# Nanobody variants against a YdhG-like domain-containing protein

The target was a YdhG-like domain-containing protein from Alphaproteobacteria.

Target sequence: MGKSQTVEEFLSALSHRRIDDIRALRRILLGVDPGVSERIKWNAPSFCWAGDDRITMRLHPGDRLELILHRGVKTKDASTFRFVDPTGRIEWAAPDRGVVRINDPEADIEELVALAKAWFAATA

Starting nanobody, numbered sequentially along the chain: QVQLQESGGGLVQAGGSLRLSCAASGSITNKFVMGWYRQAPGKQRELVAVITSRFINYADSVKGRFTISRDNAKNTVYLQMDSLRPEDTAVYYCNAFDLTNLSDNYWGQGTQVTVSS

A model of the two together, with the target as the first chain:
């Protein structure tokens, strides 16, 4: 039984204080390139590029709203992976995995678009 | 609505230079993120460079060789391409992304760049 939930179905059922910011962030990330697609991963909206998840929201616990920048669920060789963060906003957990805290997606839209375009390009 | 037109493509020898221009029919202010993309035959379209009011970013494959710039008074974005290599051969597309209307993602028709060895 496929319980494949659309991002819209997920958001419509979500009880989260920052739902308007989440929806704004979704619109921003989807709009970055026509090749971006979305699905639910890790119990959150996830944005796919080049056949796998690349940017996934983190919405728990509480009113948390973060972007997880990653190269998908399968481990990849990161020994030659290099990314120069154009924004300075990424808190790195690994050379190819980082966290961006979201305060106000509409105020930060220029920065988020630049970062998303750069990350999708680097992880293609 | 914005229309974009690229120019400046052509045939060039490896090691040579070209300057691409992207003229916009509408005002391209700091409410647009501008970029250059390229697509070689049989390959996925890839980002080459992006410029915003505060940030510039380049693909690793072109860093140090290509320079994106923007002249808002002329409504034009440029891509200076130096030290060209055969692998830079592609159709180059200008892109404008409207930060105030996220469904508005404008593309030019493209200009061919061919780098011969």
């Amino acid at each position: 039984m496929g319980k494949s939930q659309t991002v819209e179905e997920f958001l419509s059922a979500l009880s989260h204080r920052r739902i308007d910011d989440i929806r704004a962030l979704r619109r921003i990330l989807l709009g970055v390139d026509p090749g971006v697609s979305e699905r639910i991963k890790w119990n959150a909206p996830s944005f796919c590029w080049a056949g796998d998840d690349r940017i996934t929201m983190r919405l728990h616990p509480g009113d948390r709203l973060e972007l997880i920048l990653h190269r998908g669920v399968k481990t990849k060789d990161a020994s030659t992976f290099r990314f120069v963060d154009p924004t300075g906003r990424i808190e790195w957990a690994a050379p190819d995995r980082g966290v961006v805290r979201i305060n106000d997606p509409e105020a930060d839209i220029e920065e988020l678009v630049a970062l998303a375009k750069a990350w999708f390009a680097a992880t293609a | 609505q914005v229309q974009l037109q690229e120019s400046g493509g052509g045939l060039v020898q490896a090691g040579g230079s070209l300057r691409l221009s992207c003229a916009a029919s509408g005002s391209i202010t700091n409410k647009f993120v501008m970029g250059w993309y390229r697509q070689a035959p049989g390959k996925q379209r890839e980002l080459v460079a992006v410029i915003t009011s505060r940030f510039i970013n380049y693909a690793d494959s072109v860093k140090g060789r290509f320079t994106i710039s923007r002249d808002n008074a002329k409504n034009t974005v440029y891509l200076q391409m130096d030290s060209l290599r055969p692998e830079d051969t592609a159709v180059y597309y200008c892109n404008a992304f409207d930060l105030t209307n996220l469904s508005d993602n404008y593309w030019g028709q493209g200009t061919q760049v061919t780098v011969s060895s």

Every structure and outcome here reflects a prediction model's view of the interface, not a laboratory measurement.

## Design 1: T52->A + N57->V

Against the starting nanobody, T52->A + N57->V likely won on binding and became the running best. In CDR2, A52 still touched the target's E110 but gave up threonine's hydrogen bond. V57 kept the contact with target P86 and added A118, while binder V33 lost target V113. Valine plausibly suited that nonpolar patch, although neither edit was tested alone.

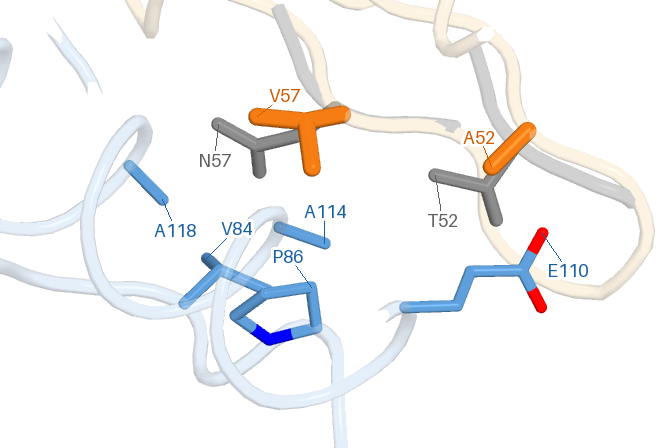
T52->A + N57->V near target P86, E110 and A118, with old side chains gray, new ones orange and target residues blue. In every panel, a dashed line is a polar contact in that particular model; the discussion ignores those that don't recur across predictions.

## Design 2: R54->V + V57->N + L99->V

In the model, R54->V + V57->N + L99->V appeared to leave the nanobody far worse at binding. CDR2 position 54 lost its salt bridge to target E110. N57 traded contact with target P86 for a hydrogen bond to the V84 backbone, while V99 in CDR3 kept leucine's partners. The missing charge was one plausible cause among several.

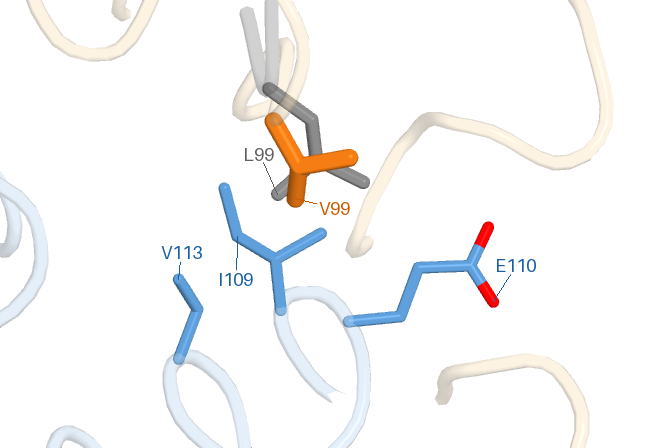
L99->V beside target I109, E110 and V113.

## Design 3: A52->K + L99->N + L102->Q

Given A52->K + L99->N + L102->Q, the nanobody was expected to bind far worse. It could not be placed reliably on the target. Previously, A52 had touched target E110, and the two CDR3 leucines had covered helical target residues including I28, I109 and V113. Polar replacements probably suited that hydrophobic surface poorly, though the long lysine may also have interfered.

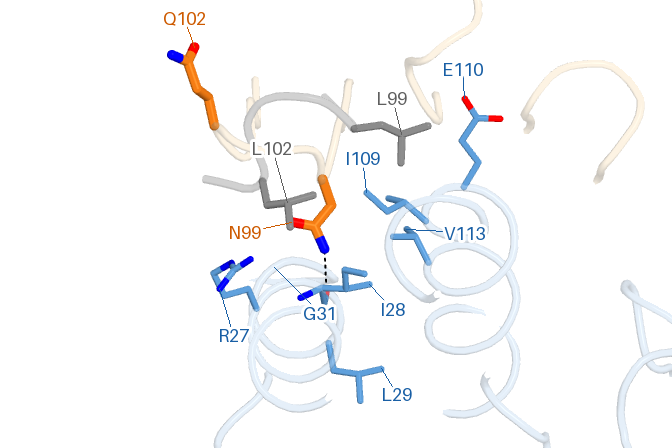
L99->N + L102->Q near target R27, I28, I109 and V113.

## Design 4: R54->T

With R54->T made, predicted recognition of the target deteriorated sharply. Threonine offered a backbone hydrogen bond to target E110 but no salt bridge, and binder F55 lost its contact with the same glutamate. This single edit suggested that a long, positive side chain mattered beside the acidic end of the target helix.

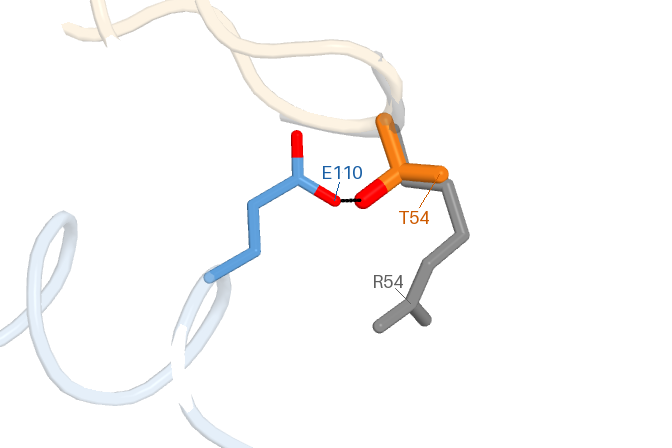
R54->T beside target E110.

## Design 5: N30->S + A52->T + F97->R

For N30->S + A52->T + F97->R, computed affinity was far lower than for the running best. CDR1 position 30 made no lasting contact either way, and T52 regained its hydrogen bond to target E110. In CDR3, F97 had rested against target G31, V32 and V113, whereas arginine kept only G31, hydrogen bonding to its backbone. Binder L47 also lost target K117. A positive charge may have been unwelcome on this nonpolar patch near a lysine.

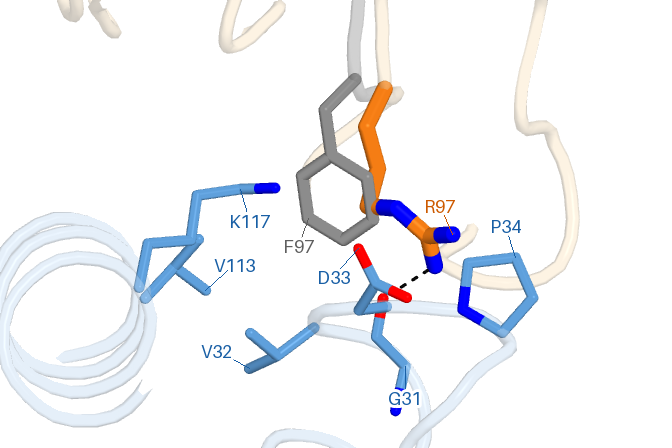
F97->R near target G31, V32, V113 and K117.

## Design 6: N105->F

With N105->F, the modelled nanobody held the target less firmly. This CDR3 asparagine had only grazed target V32 and P34. The ring lay along G31 through P34, where a target helix gives way to a loop, and framework R45 lost its salt bridge to target D33. The broader contact brought no predicted benefit.

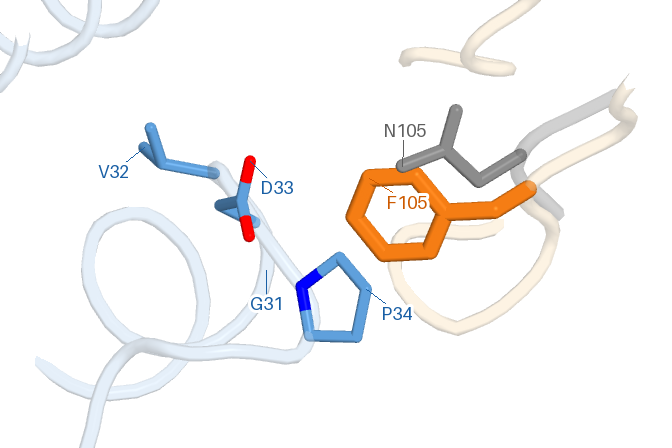
N105->F beside target G31, V32, D33 and P34.

## Design 7: A52->N

Against the running best, A52->N likely lost on binding. Asparagine kept the contact with target E110 and hydrogen bonded to its backbone, and binder V57 reached target A114. However, neighbouring S53 lost its own backbone hydrogen bond to E110, suggesting that asparagine disturbed the seating of CDR2.

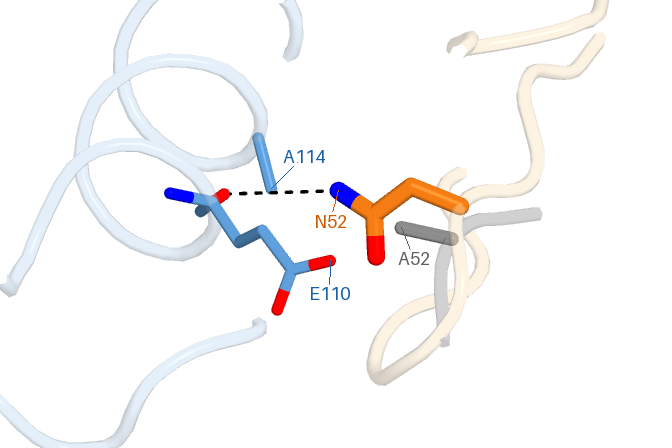
A52->N beside target E110 and A114.

## Design 8: V57->M

In the model, V57->M appeared to weaken binding. Methionine touched target P86 and A118 just as valine had, and the salt bridge from binder R45 to target D33 disappeared. The longer, more flexible side chain gained no partners, but the contacts did not clearly explain the decline.

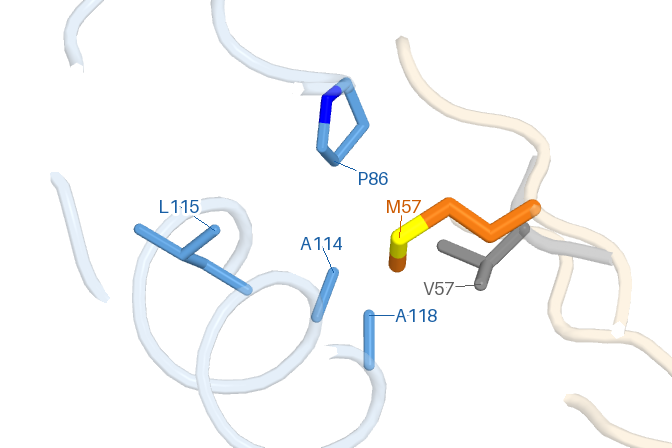
V57->M near target P86, A114 and A118.

## Design 9: S53->R

Given S53->R, the nanobody was expected to bind about as well, and the running best stayed unchanged. Arginine lost serine's side-chain hydrogen bond to target E110 but kept the backbone one, so this CDR2 position seemed to work mainly through its backbone. Binder R45 again lost target D33, suggesting that this bridge alone had not decided designs 6 and 8.

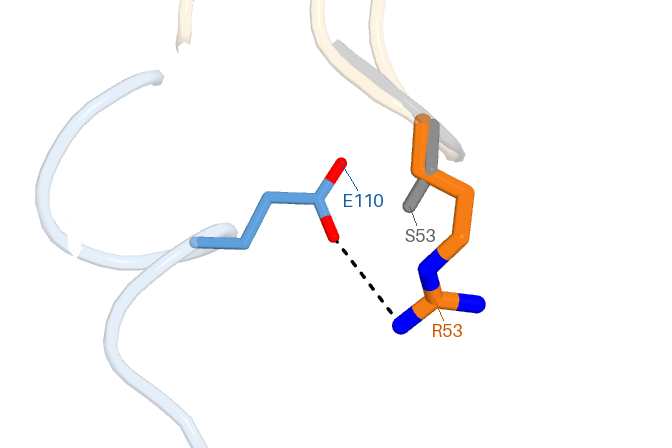
S53->R beside target E110.

## Design 10: N30->S + A52->T + S53->K

With N30->S + A52->T + S53->K made, predicted recognition improved, and all three edits joined V57 in the running best. S30 had no stable target partner. T52 restored a hydrogen bond to target E110, K53 kept its backbone bond there, and binder R54 gained packing against the same residue. Extra hydrogen bonding and positive charge plausibly suited this acidic spot, though no edit could be credited separately. The two edits shared with design 5 pointed to F97->R as the likely liability there.

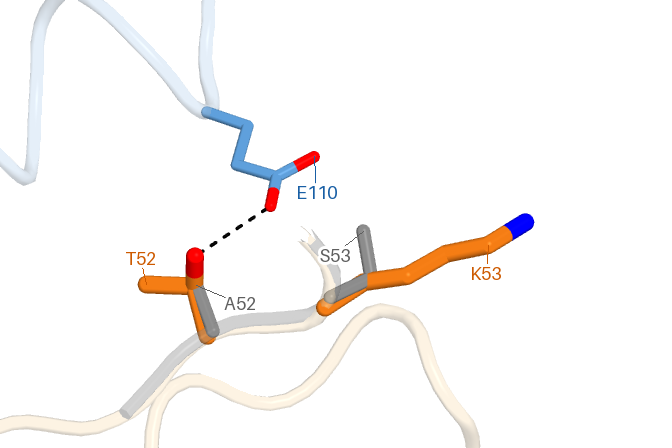
A52->T + S53->K beside target E110.

## Design 11: V57->T + N105->M

For V57->T + N105->M, computed affinity fell far below that of the new running best. No dependable binding arrangement emerged. V57 had sat against target P86 and A118, while N105 had only brushed target P34. A hydroxyl on the nonpolar patch or a hydrophobic residue at binder position 105 could have been responsible.

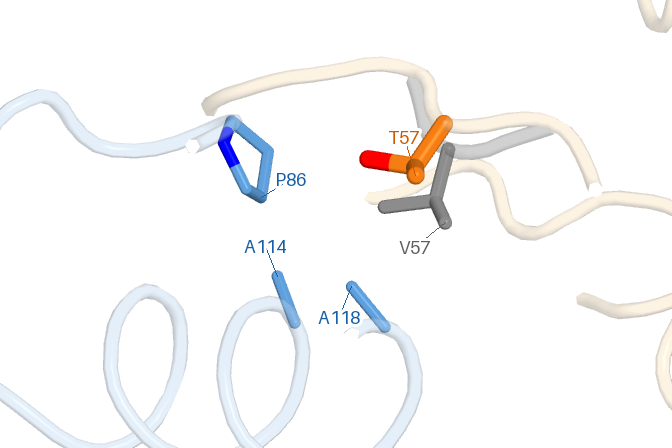
V57->T laid onto the earlier design's pose, near target P86, A114 and A118.

## Design 12: F97->L

With F97->L, the modelled nanobody held the target more firmly and became the running best. The ring had pressed on target G31 and V113, whereas leucine only skimmed those residues, V32 and K117. Binder L102 exchanged target R27 for G31. A smaller nonpolar residue may have let CDR3 settle better, although the lighter contacts alone did not explain the gain.

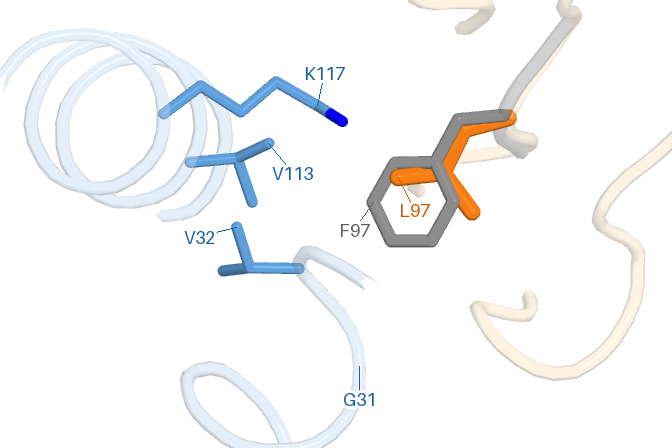
F97->L near target G31, V32, V113 and K117.

## Design 13: V33->S + F55->W

Against the running best, V33->S + F55->W likely lost heavily on binding. In CDR1, V33 had lightly touched target V113 and K117, and serine grazed only K117. W55 in CDR2 kept all of phenylalanine's partners, but binder R54 lost its packing and salt bridge with target E111. The larger ring may have displaced that arginine, though a cost from serine could not be excluded.

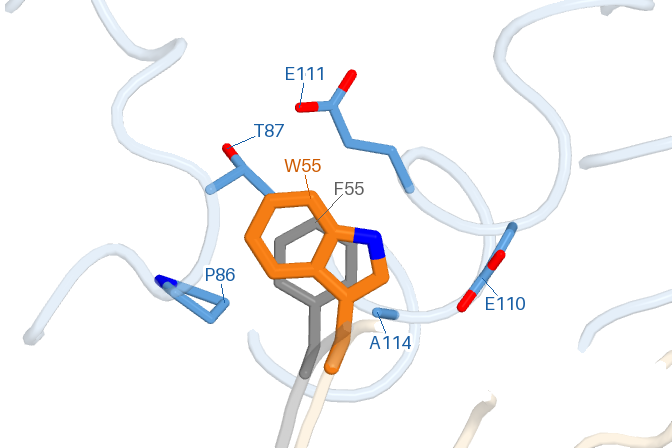
F55->W among target P86, T87, E110, E111 and A114.

## Design 14: F55->L + L99->F

In the model, F55->L + L99->F appeared to leave binding far weaker. F55 had spanned the target's P86 and T87 loop and the helix at E110, E111 and A114, but leucine reached only E111. F99 lost target V113, and binder T52 and R54 lost hydrogen bonds to E110. Both replacements were hydrophobic, so shape was the likelier problem.

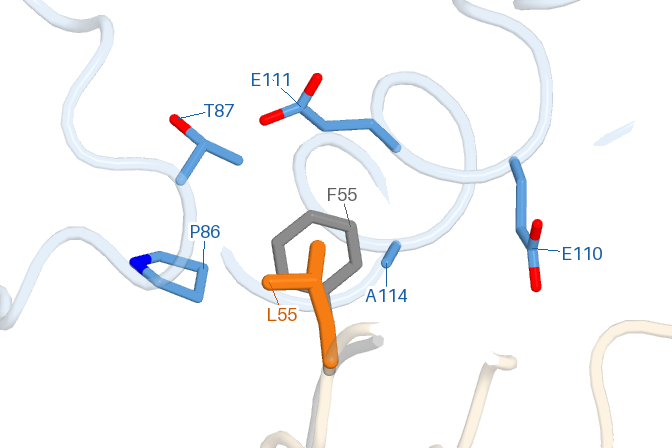
F55->L among target P86, T87, E110, E111 and A114.

## Design 15: F55->R + L99->Y

Given F55->R + L99->Y, the nanobody was expected to bind far worse. R55 hydrogen bonded to the target's T87 backbone but retained packing only with E111. Y99 gained a hydrogen bond to target E110 and lost V113. The nanobody shifted, bringing framework Q44 to the target's C terminus while Y37 and L47 left target K117. The new polar contacts apparently did not repay what was lost.

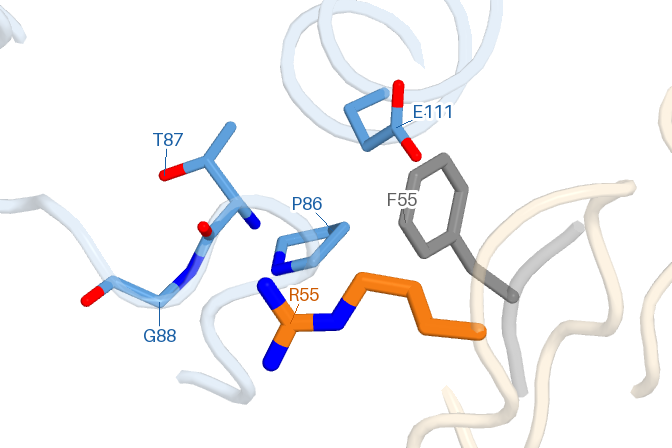
F55->R near target P86, T87 and E111, with the old binder laid onto the new pose.

## Design 16: L97->K

With L97->K made, predicted recognition deteriorated severely. The model found no trustworthy placement, so new contacts could not be read. Leucine had sat near target G31, V32, V113 and K117. As with arginine earlier, positive charge probably fitted badly among nonpolar residues and another lysine.

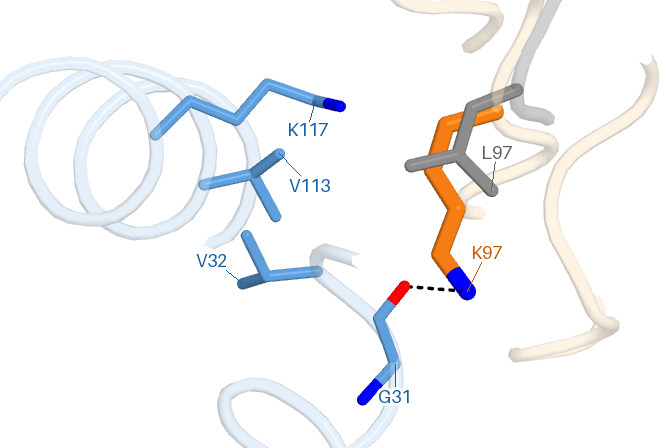
L97->K near target G31, V32, V113 and K117.

## N30->S + S53->K + N57->V + F97->L

Design 12 was the overall best, carrying these four net edits. It had a confidently modelled interface and was predicted to bind far better than the starting nanobody.

Final sequence: QVQLQESGGGLVQAGGSLRLSCAASGSITSKFVMGWYRQAPGKQRELVAVITKRFIVYADSVKGRFTISRDNAKNTVYLQMDSLRPEDTAVYYCNALDLTNLSDNYWGQGTQVTVSS

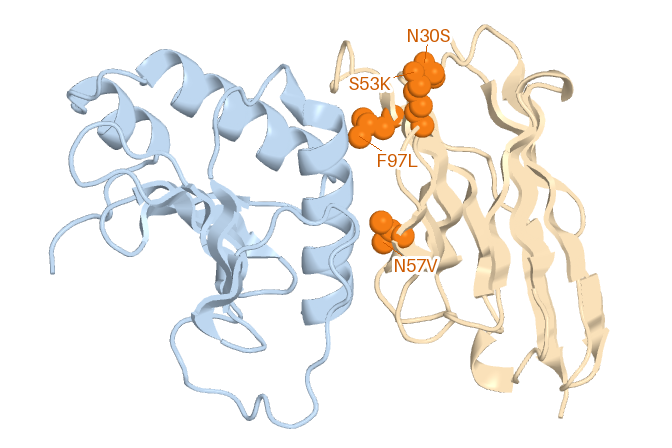
The whole final complex, with the target pale blue, the binder pale orange and side chains that differ from the start as orange spheres.

The predictions favored a CDR2 that met target E110 and E111 with hydrogen bonds and positive charge, through T52, the backbone of K53 and especially R54. Beside them, they favored phenylalanine at binder position 55 to span loop and helix, and compact, nonpolar valine at 57. In CDR3, the best model had leucines at 97, 99 and 102 facing the target's hydrophobic helical surface. Binder Y37, L47 and V50 completed the interface around target K117.

The clearest things to avoid in the binder were shortening R54, positive charge at 97, asparagine at 52, methionine at 57 and phenylalanine at 105. Replacing F55, L99 or L102 was also disfavored, although those edits were only tested in combination.